The target is the inositol 1,4,5-triphosphate receptor associated 2-like protein from Euteleosteomorpha, a group of bony fishes. Its binding site is mostly helical, with hydrophobic side chains set among polar and charged ones and a few contributions from loops.

Target sequence: MSDGNDVWESPGCGTRDEDRKDSSGFSEHELLDIMYNTCNTSSSGEVLASTIVQYLQTMTAQSPEQDRLAALRRLLDPDCQDPHVSRETFHATMREWIAQCSQDSSDVEGSHVSWPDSAKVPVNGLDFSCSQSKAASSENHQCSCDGKDLLGTVAELKHAHRKLSEQNSGLLRTVAQCEDVNLQLTLEITDLRAKLASAQRSAVRVRSLTEELEETRRAFKEAQERAARSQTSCTKLSNEVECLKVHIRRLEDKVT

The starting design, a minibinder of 64 residues: MTLREAKRAARRSIRKYLRRLEEAAGSSDEEIERIARERNKQYVLDALLILIAAERERRRRGRR

Predicted structure:
Amino acid sequence: MSDGNDVWESPGCGTRDEDRKDSSGFSEHELLDIMYNTCNTSSSGEVLASTIVQYLQTMTAQSPEQDRLAALRRLLDPDCQDPHVSRETFHATMREWIAQCSQDSSDVEGSHVSWPDSAKVPVNGLDFSCSQSKAASSENHQCSCDGKDLLGTVAELKHAHRKLSEQNSGLLRTVAQCEDVNLQLTLEITDLRAKLASAQRSAVRVRSLTEELEETRRAFKEAQERAARSQTSCTKLSNEVECLKVHIRRLEDKVT
Amino acid sequence: MTLREAKRAARRSIRKYLRRLEEAAGSSDEEIERIARERNKQYVLDALLILIAAERERRRRGRR
Repeated sequence: MSDGNDVWESPGCGTRDEDRKDSSGFSEHELLDIMYNTCNTSSSGEVLASTIVQYLQTMTAQSPEQDRLAALRRLLDPDCQDPHVSRETFHATMREWIAQCSQDSSDVEGSHVSWPDSAKVPVNGLDFSCSQSKAASSENHQCSCDGKDLLGTVAELKHAHRKLSEQNSGLLRTVAQCEDVNLQLTLEITDLRAKLASAQRSAVRVRSLTEELEETRRAFKEAQERAARSQTSCTKLSNEVECLKVHIRRLEDKVT
Repeated sequence: MTLREAKRAARRSIRKYLRRLEEAAGSSDEEIERIARERNKQYVLDALLILIAAERERRRRGRR
């Protein structure tokens, strides 16, 4: 059959499907991988269905998608056995759940809620590869006739996703470098804390000894002063004794 | 939520957490890890909302 790659398609009106001058860029798979890796904090390599649901409940508390988490729980765990969910099962289940969330009947015919107003139609920034999955490439026919160019929106979203992915990869590399540095610093901090504790003990001991020395000096100085006063008193009394002796002798001489 | 709104929110989240990690540069390891966990949770929400909004726009376009 044709070289199996008529993915490039019938030349409908306009430029079908070459809206990706971008390489595949950001992909649904990468976004789903990020989600799975974030939910899977265990070293076991797989995550419980309840953990996934609990995590998403926390994340969507302020989001209208929270109403649909019961459906996700049923998709992940239809038998209420709380199974471990593999990466592949997570991807398939999330894709199905996202399709259900997107199929909201308010978005469909007869529904009137979101259509009329958000006429802008940002195309997904995911790996929306050409329509080899199916049918006609015509499903993605773009018209560049609006001020809110769908192609421009798709390109902008893909760019934003690439920037997010690049920032995340850079942050992951930075985290790994920080972990290595943290180990080195932890060892240094432990050593420095031991040295600090020893120095603090020595400082307390020096302060205590200094206080004892000052008290001893004060006591010695007081003792010196007492000895000096006692010596002065002895000298004064000795002088008084001599004066009295002289006076007594003088009085004795008058007798005669 | 529209796709445009979802990607705008994702850009805000990126800027927010980059700033918070810069401001926490002198903080304890536990604080940095707390901020990083918070950031990761927000990135998961951002990714989910982008995926849902993108699928909704794809369906609308496919139905026309």

All structures and outcomes here are computed, and none has been checked by experiment. At the start, the binder's second helix lies against target residues that include Leu31, Met35, Tyr55, Met59, Trp97, Ile98 and Ser102. Every swap is made in the binder, and each mutant is compared with the parent sequence, meaning the best design so far.

What happens with serine in place of Arg63? Predicted binding is unchanged, and the parent sequence stays. Neither side chain makes a lasting target contact from this end of the second helix. The pose shifts and binder Arg59 leaves target Ala99, at no evident cost.

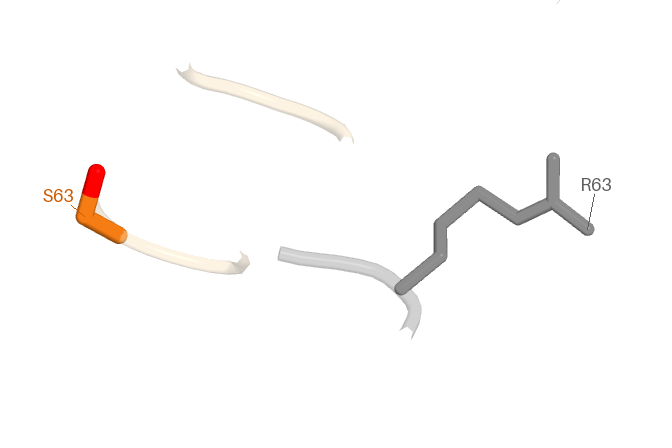
Serine in place of Arg63, with the old side chain gray and the new one orange; target residues, blue in close-ups, are too distant to appear here. These views use one predicted model apiece and draw its polar contacts as dashes; only those that persist from model to model count as bonds in the text.

How does the binder fare with proline in place of Arg58? Predicted affinity falls, so the swap is dropped. Arg58 has no stable target partner in the parent sequence, and the mutant cannot be placed reliably. Proline lacks the backbone hydrogen that a helix needs for bonding, so it probably distorts the second helix.

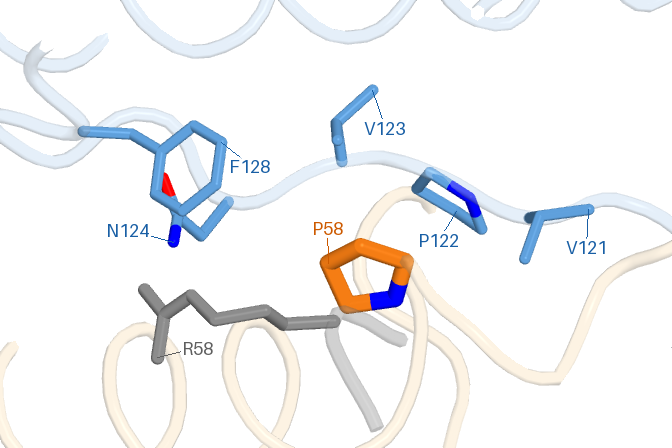
Proline in place of Arg58, laid onto the parent's pose, with target Val121, Pro122, Val123, Asn124 and Phe128.

What follows from glutamate in place of Leu3 together with isoleucine in place of Leu51? Predicted binding is reduced, and neither is kept. Leu3, in the first helix, holds no target contact, whereas Leu51, in the second, nestles among target Glu28, Leu31, Leu32 and Ile98. The mutant's pose is uncertain. Isoleucine branches nearer the backbone and may fit that patch poorly, but the two swaps cannot be separated.

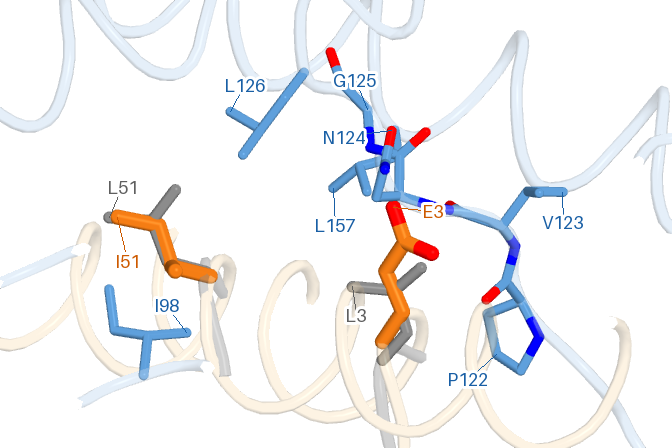
Isoleucine in place of Leu51 and glutamate in place of Leu3, laid onto the parent's pose, with target residues including Ile98, Val123, Leu126 and Leu157.

What does histidine in place of Leu49 do? Predicted affinity rises, and this mutant becomes the parent sequence. Leu49, in the second helix, only grazes target Glu65, and histidine has no steady partner, so direct contacts do not explain the gain. The pose shifts and binder Arg56 moves away from target Arg68, which may relieve repulsion between their positive charges.

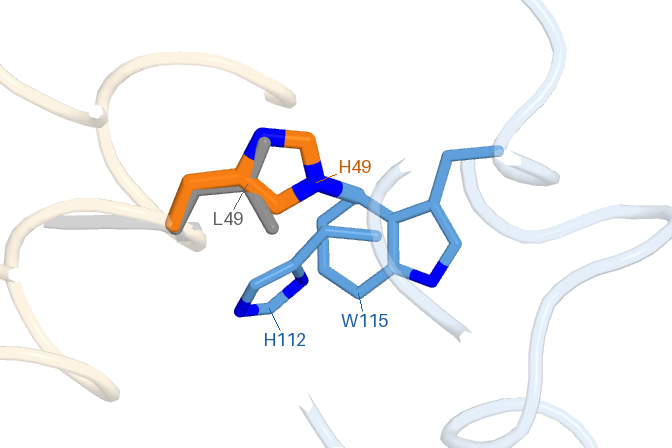
Histidine in place of Leu49, with target His112 and Trp115.

What is the effect of phenylalanine in place of Ala10 plus methionine in place of Lys41? Predicted binding is improved, and both are carried forward. In the first helix, Ala10 merely brushes target Leu187, while Phe10 rests on target Leu31. In the second, Lys41 meets target Met59, while Met41 also reaches Tyr55 and Thr58. The pose shifts, parting binder Lys7, Ile14 and Leu18 from target Asp191, Asp180 and Gln177, respectively. Better hydrophobic packing plausibly outweighs those losses, though neither swap can take sole credit.

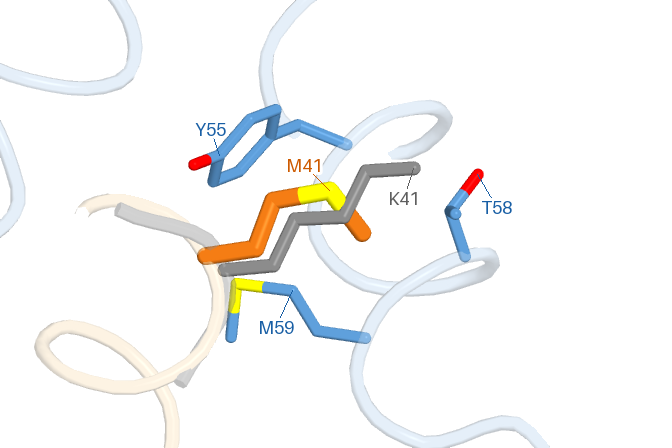
Methionine in place of Lys41, with target Tyr55, Thr58 and Met59.

How does serine in place of Ile52 compare? Predicted affinity falls sharply, so isoleucine stays. From the second helix, Ile52 presses against target Glu65 and Ile98, and its backbone hydrogen-bonds to target Ser102. No dependable pose emerges for the mutant. Serine is probably too small and polar to replace that packing.

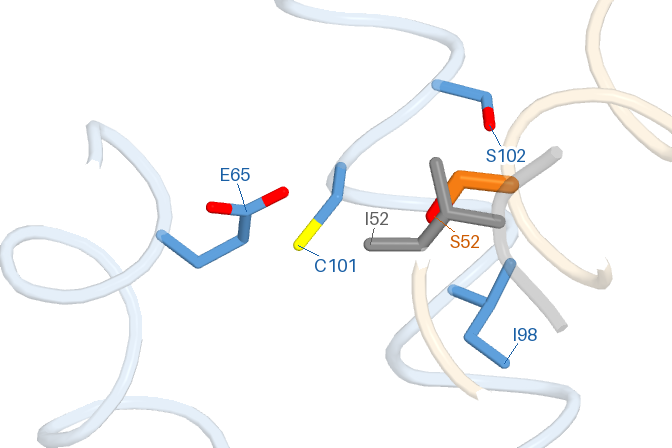
Serine in place of Ile52, with target Glu65, Ile98, Cys101 and Ser102.

What comes of methionine in place of Arg11? Predicted binding is about the same, and the swap is not adopted. Arg11 has no regular target partner, while methionine at this first-helix position lies against target Asn182, Leu183 and Thr186. As the pose shifts, binder Lys7 gains target Asp180, but binder Met41 loses target Tyr55 and Thr58, and binder Arg59 loses target Ser102. The gains and losses may cancel.

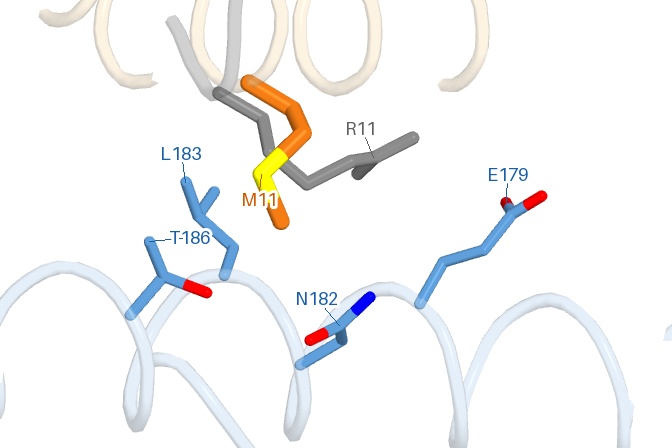
Methionine in place of Arg11, with target Glu179, Asn182, Leu183 and Thr186.

What happens with aspartate in place of Asn40? Predicted affinity holds level, leaving the parent sequence as it is. Asn40, in the second helix, sits against target Thr38, whereas aspartate only skims target Thr38 and Tyr55 in a shifted pose. Their similar size may be why the added charge is tolerated.

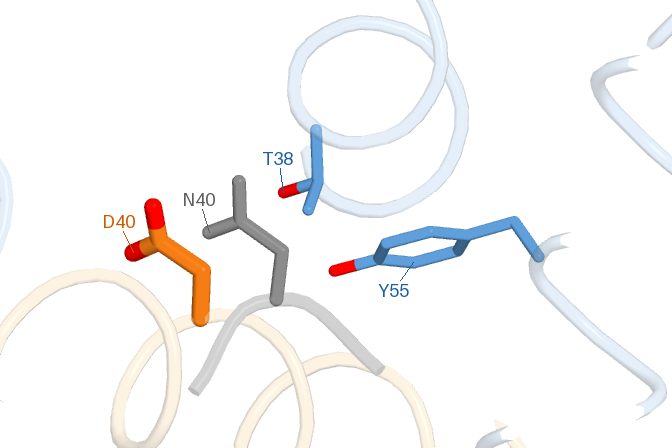
Aspartate in place of Asn40, with target Thr38 and Tyr55.

What does methionine in place of Glu55 do? It leaves predicted binding unchanged and is not kept. Both side chains reach from the second helix to target Ala99 and Ser102, though only glutamate also meets Ile98. Binder Ile52 gains packing against target Cys101 and Ser102, and binder Arg59 trades packing for a hydrogen bond with that serine. The negative charge at position 55 seems dispensable.

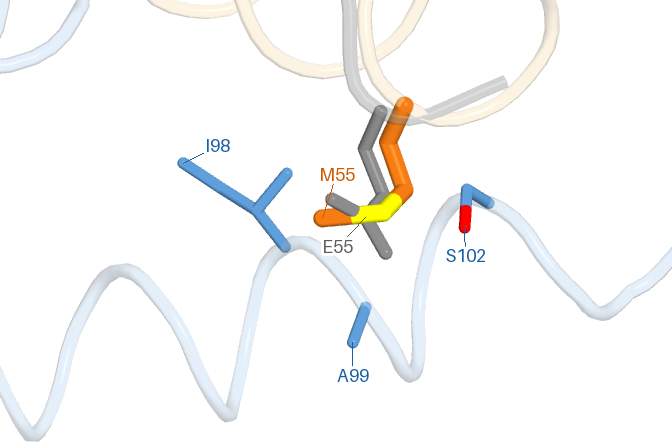
Methionine in place of Glu55, with target Ile98, Ala99 and Ser102.

How does the binder fare with isoleucine in place of Arg4 and asparagine in place of Leu51? Predicted binding is greatly reduced, and both are discarded. Position 4, in the first helix, has no lasting target contact either way. Asn51 gives up leucine's place among target Glu28, Leu31, Leu32 and Ile98, and hydrogen-bonds to target Ser24 instead. The pose shifts, rearranging contacts around binder Met41. Losing the hydrophobic anchor is the likelier cause, although the pairing leaves that unproven.

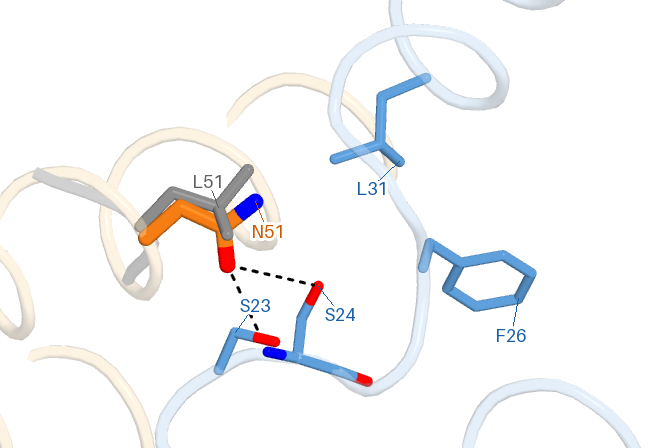
Asparagine in place of Leu51, with target Ser23, Ser24, Phe26 and Leu31.

What follows from isoleucine in place of His49 along with histidine in place of Ala54? Predicted affinity falls steeply, and the parent sequence stands. Both positions lie in the second helix. His49 now lightly touches target Ser63 and Glu65, which isoleucine does not. His54 turns alanine's faint contact with target Glu28 into packing and a hydrogen bond, yet the pose shifts and binder Asn40 loses target Thr38. Either swap could be responsible, and a new hydrogen bond need not mean a better interface.

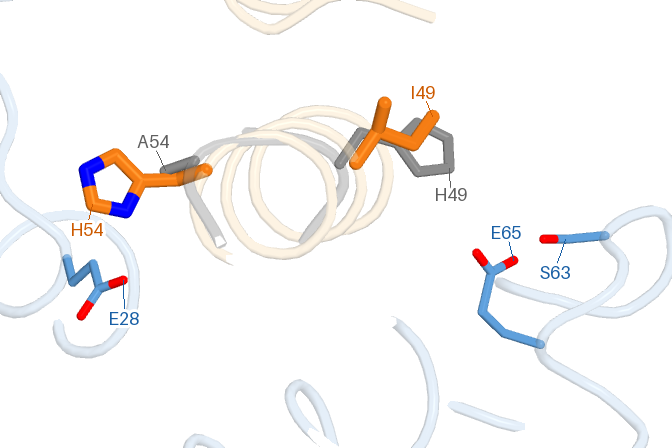
Isoleucine in place of His49 and histidine in place of Ala54, with target Glu28, Ser63 and Glu65.

What is the effect of leucine in place of His49 alone? Predicted binding is reduced, so histidine remains. Restoring the starting residue shifts the pose and removes the glancing contacts with target Ser63 and Glu65. A polar side chain may suit this polar edge better than an aliphatic one, which is consistent with the isoleucine mutant too, but such faint contacts are thin evidence.

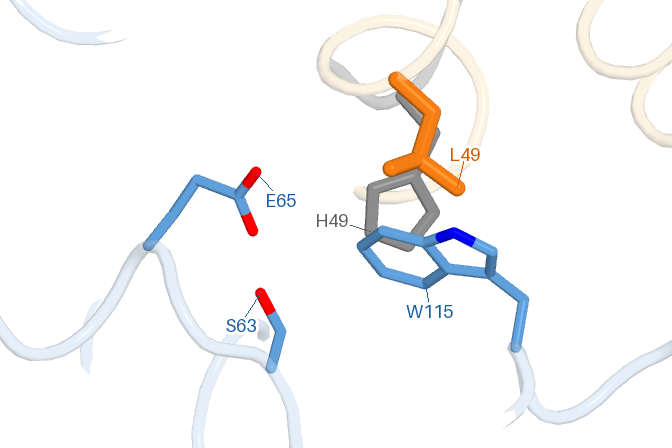
Leucine in place of His49, with target Ser63, Glu65 and Trp115.

What comes of aspartate in place of Ile52? There is a large fall in predicted affinity, and the swap is rejected. The mutant has no trustworthy pose. Aspartate would put a negative charge where isoleucine meets the target's acidic Glu65 and hydrophobic Ile98. Together with the serine mutant, this suggests that position 52 needs nonpolar bulk.

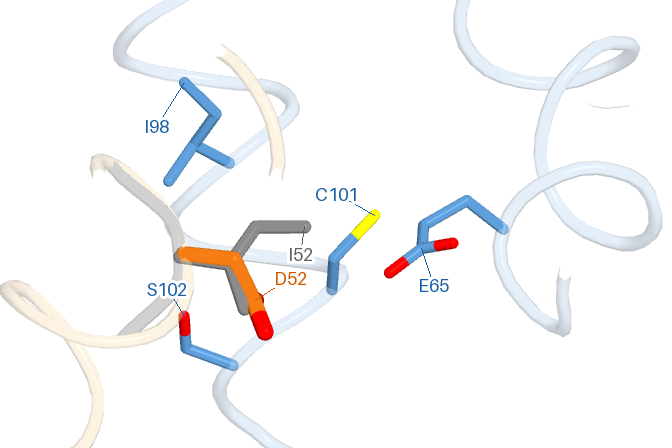
Aspartate in place of Ile52, laid onto the parent's pose, with target Glu65, Ile98, Cys101 and Ser102.

How does serine in place of Phe10 compare? Predicted binding is reduced, and phenylalanine is retained. The ring's contact with target Leu31 disappears, and serine finds no substitute. The shifted pose adds some contacts, including a hydrogen bond from binder His49 to target Glu65, but binder Glu55 and Arg59 lose target Ala99 and Ser102, respectively. The ring therefore appears to contribute in its own right.

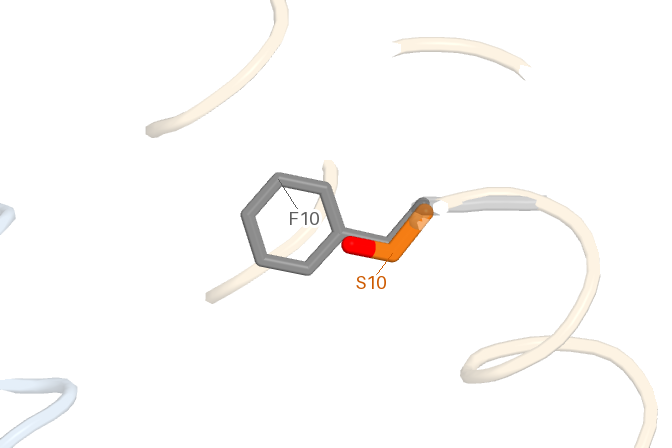
Serine in place of Phe10, with no target residue near enough to be drawn.

What happens with tryptophan in place of Leu48? Predicted affinity falls a long way, so leucine stays. Leu48 reaches from the second helix into the target's Met35, Trp97 and Ile98 cluster. Tryptophan keeps target Trp97 but exchanges the others for Glu65, which binder Ile52 loses as the pose shifts. The large ring is probably too bulky for this space, despite being hydrophobic.

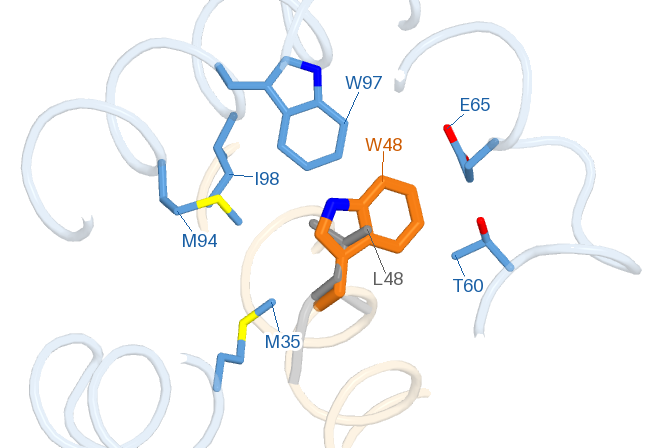
Tryptophan in place of Leu48, with target Met35, Thr60, Glu65, Met94, Trp97 and Ile98.

What do phenylalanine in place of Lys7 and serine in place of Arg56 do together? They reduce predicted binding, and neither is kept. Lys7, in the first helix, has no steady partner in this parent sequence, while phenylalanine lies along target Ser23, Ser24 and Gly25. In the second helix, Arg56 leans on target Ser102 and forms a salt bridge with target Asp107, whereas serine scarcely reaches Ser102. Losing the charge pair may outweigh the new packing, but neither swap is tested alone.

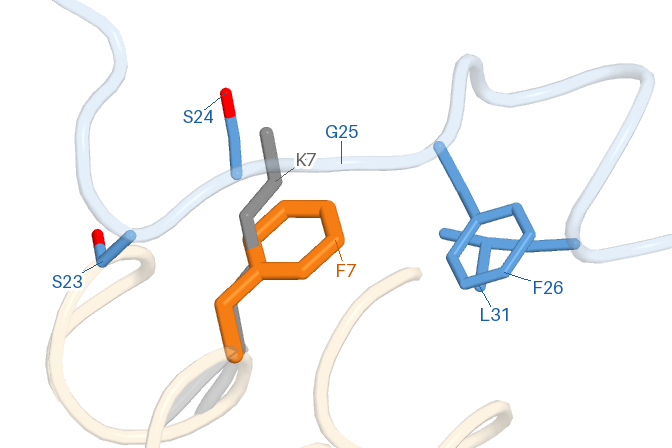
Phenylalanine in place of Lys7, with target Ser23, Ser24, Gly25, Phe26 and Leu31.

How does the binder fare with serine in place of Val44? Predicted affinity rises, and the swap joins the parent sequence. Val44, in the second helix, contacts target Met35, Thr38, Tyr55 and Met59. Serine keeps Met35 and hydrogen-bonds to Thr38. In the shifted pose, binder Arg39 gains target Thr190 and binder Leu48 gains target Glu65, while binder Ala47 loses target Met35. A small hydroxyl side chain may suit the threonine and let the helix settle more favorably.

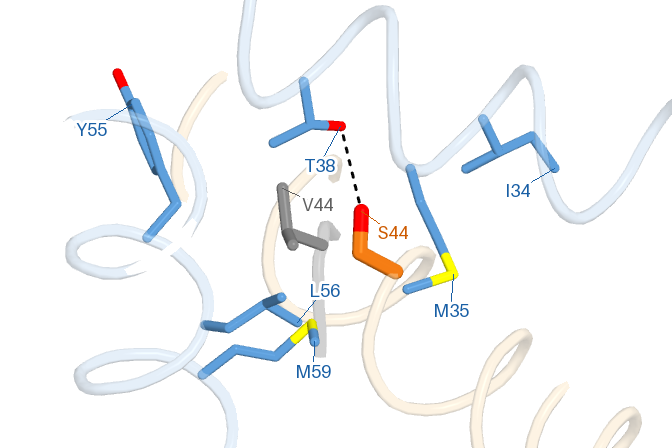
Serine in place of Val44, with target Ile34, Met35, Thr38, Tyr55, Leu56 and Met59.

The best design overall carries Phe10, Met41, Ser44 and His49. Its predicted binding is greatly improved over the start, and its interface is modelled with confidence.

Its sequence: MTLREAKRAFRRSIRKYLRRLEEAAGSSDEEIERIARERNMQYSLDALHILIAAERERRRRGRR

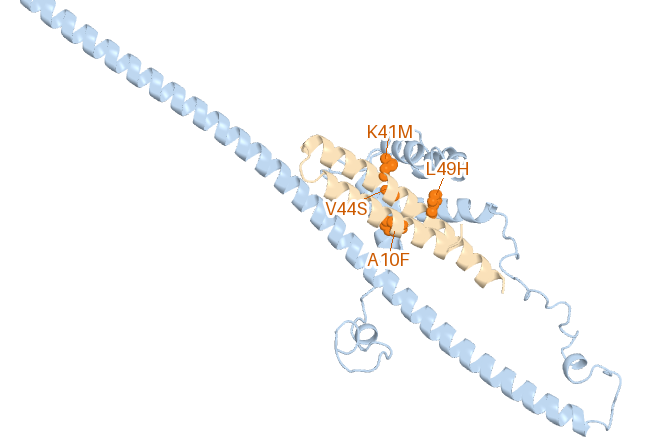
The whole final complex, with the target pale blue, the binder pale orange and the side chains that differ from the start as orange spheres.

Against this target, the predictions favor a helix with medium-sized hydrophobic side chains at the center of its binding face. Binder Leu48, Leu51 and Ile52 together cover target Leu31, Leu32, Met35, Met59, Trp97 and Ile98. Beside them, the preferred residues are a small hydrogen-bonding serine at 44, facing target Thr38, and histidine over leucine at 49. Binder Met41 fits against target Tyr55, Thr58 and Met59, though its separate contribution is untested. On the first helix, an aromatic ring is favored at position 10, where it ends up against target Phe26 and Leu183.

Around this core, the final model has salt bridges from binder Arg15, Glu22, Arg58 and Arg63 to target Glu179, Arg193, Glu28 and Asp107, respectively, though none is shown to be essential. Positions 11, 40, 55 and 63 tolerate the swaps tried. The predictions argue against small polar or acidic residues at 52, tryptophan at 48, serine at 10 and proline at 58. On the less certain evidence of paired swaps, they also discourage replacing Leu51 or Arg56 and putting histidine at 54.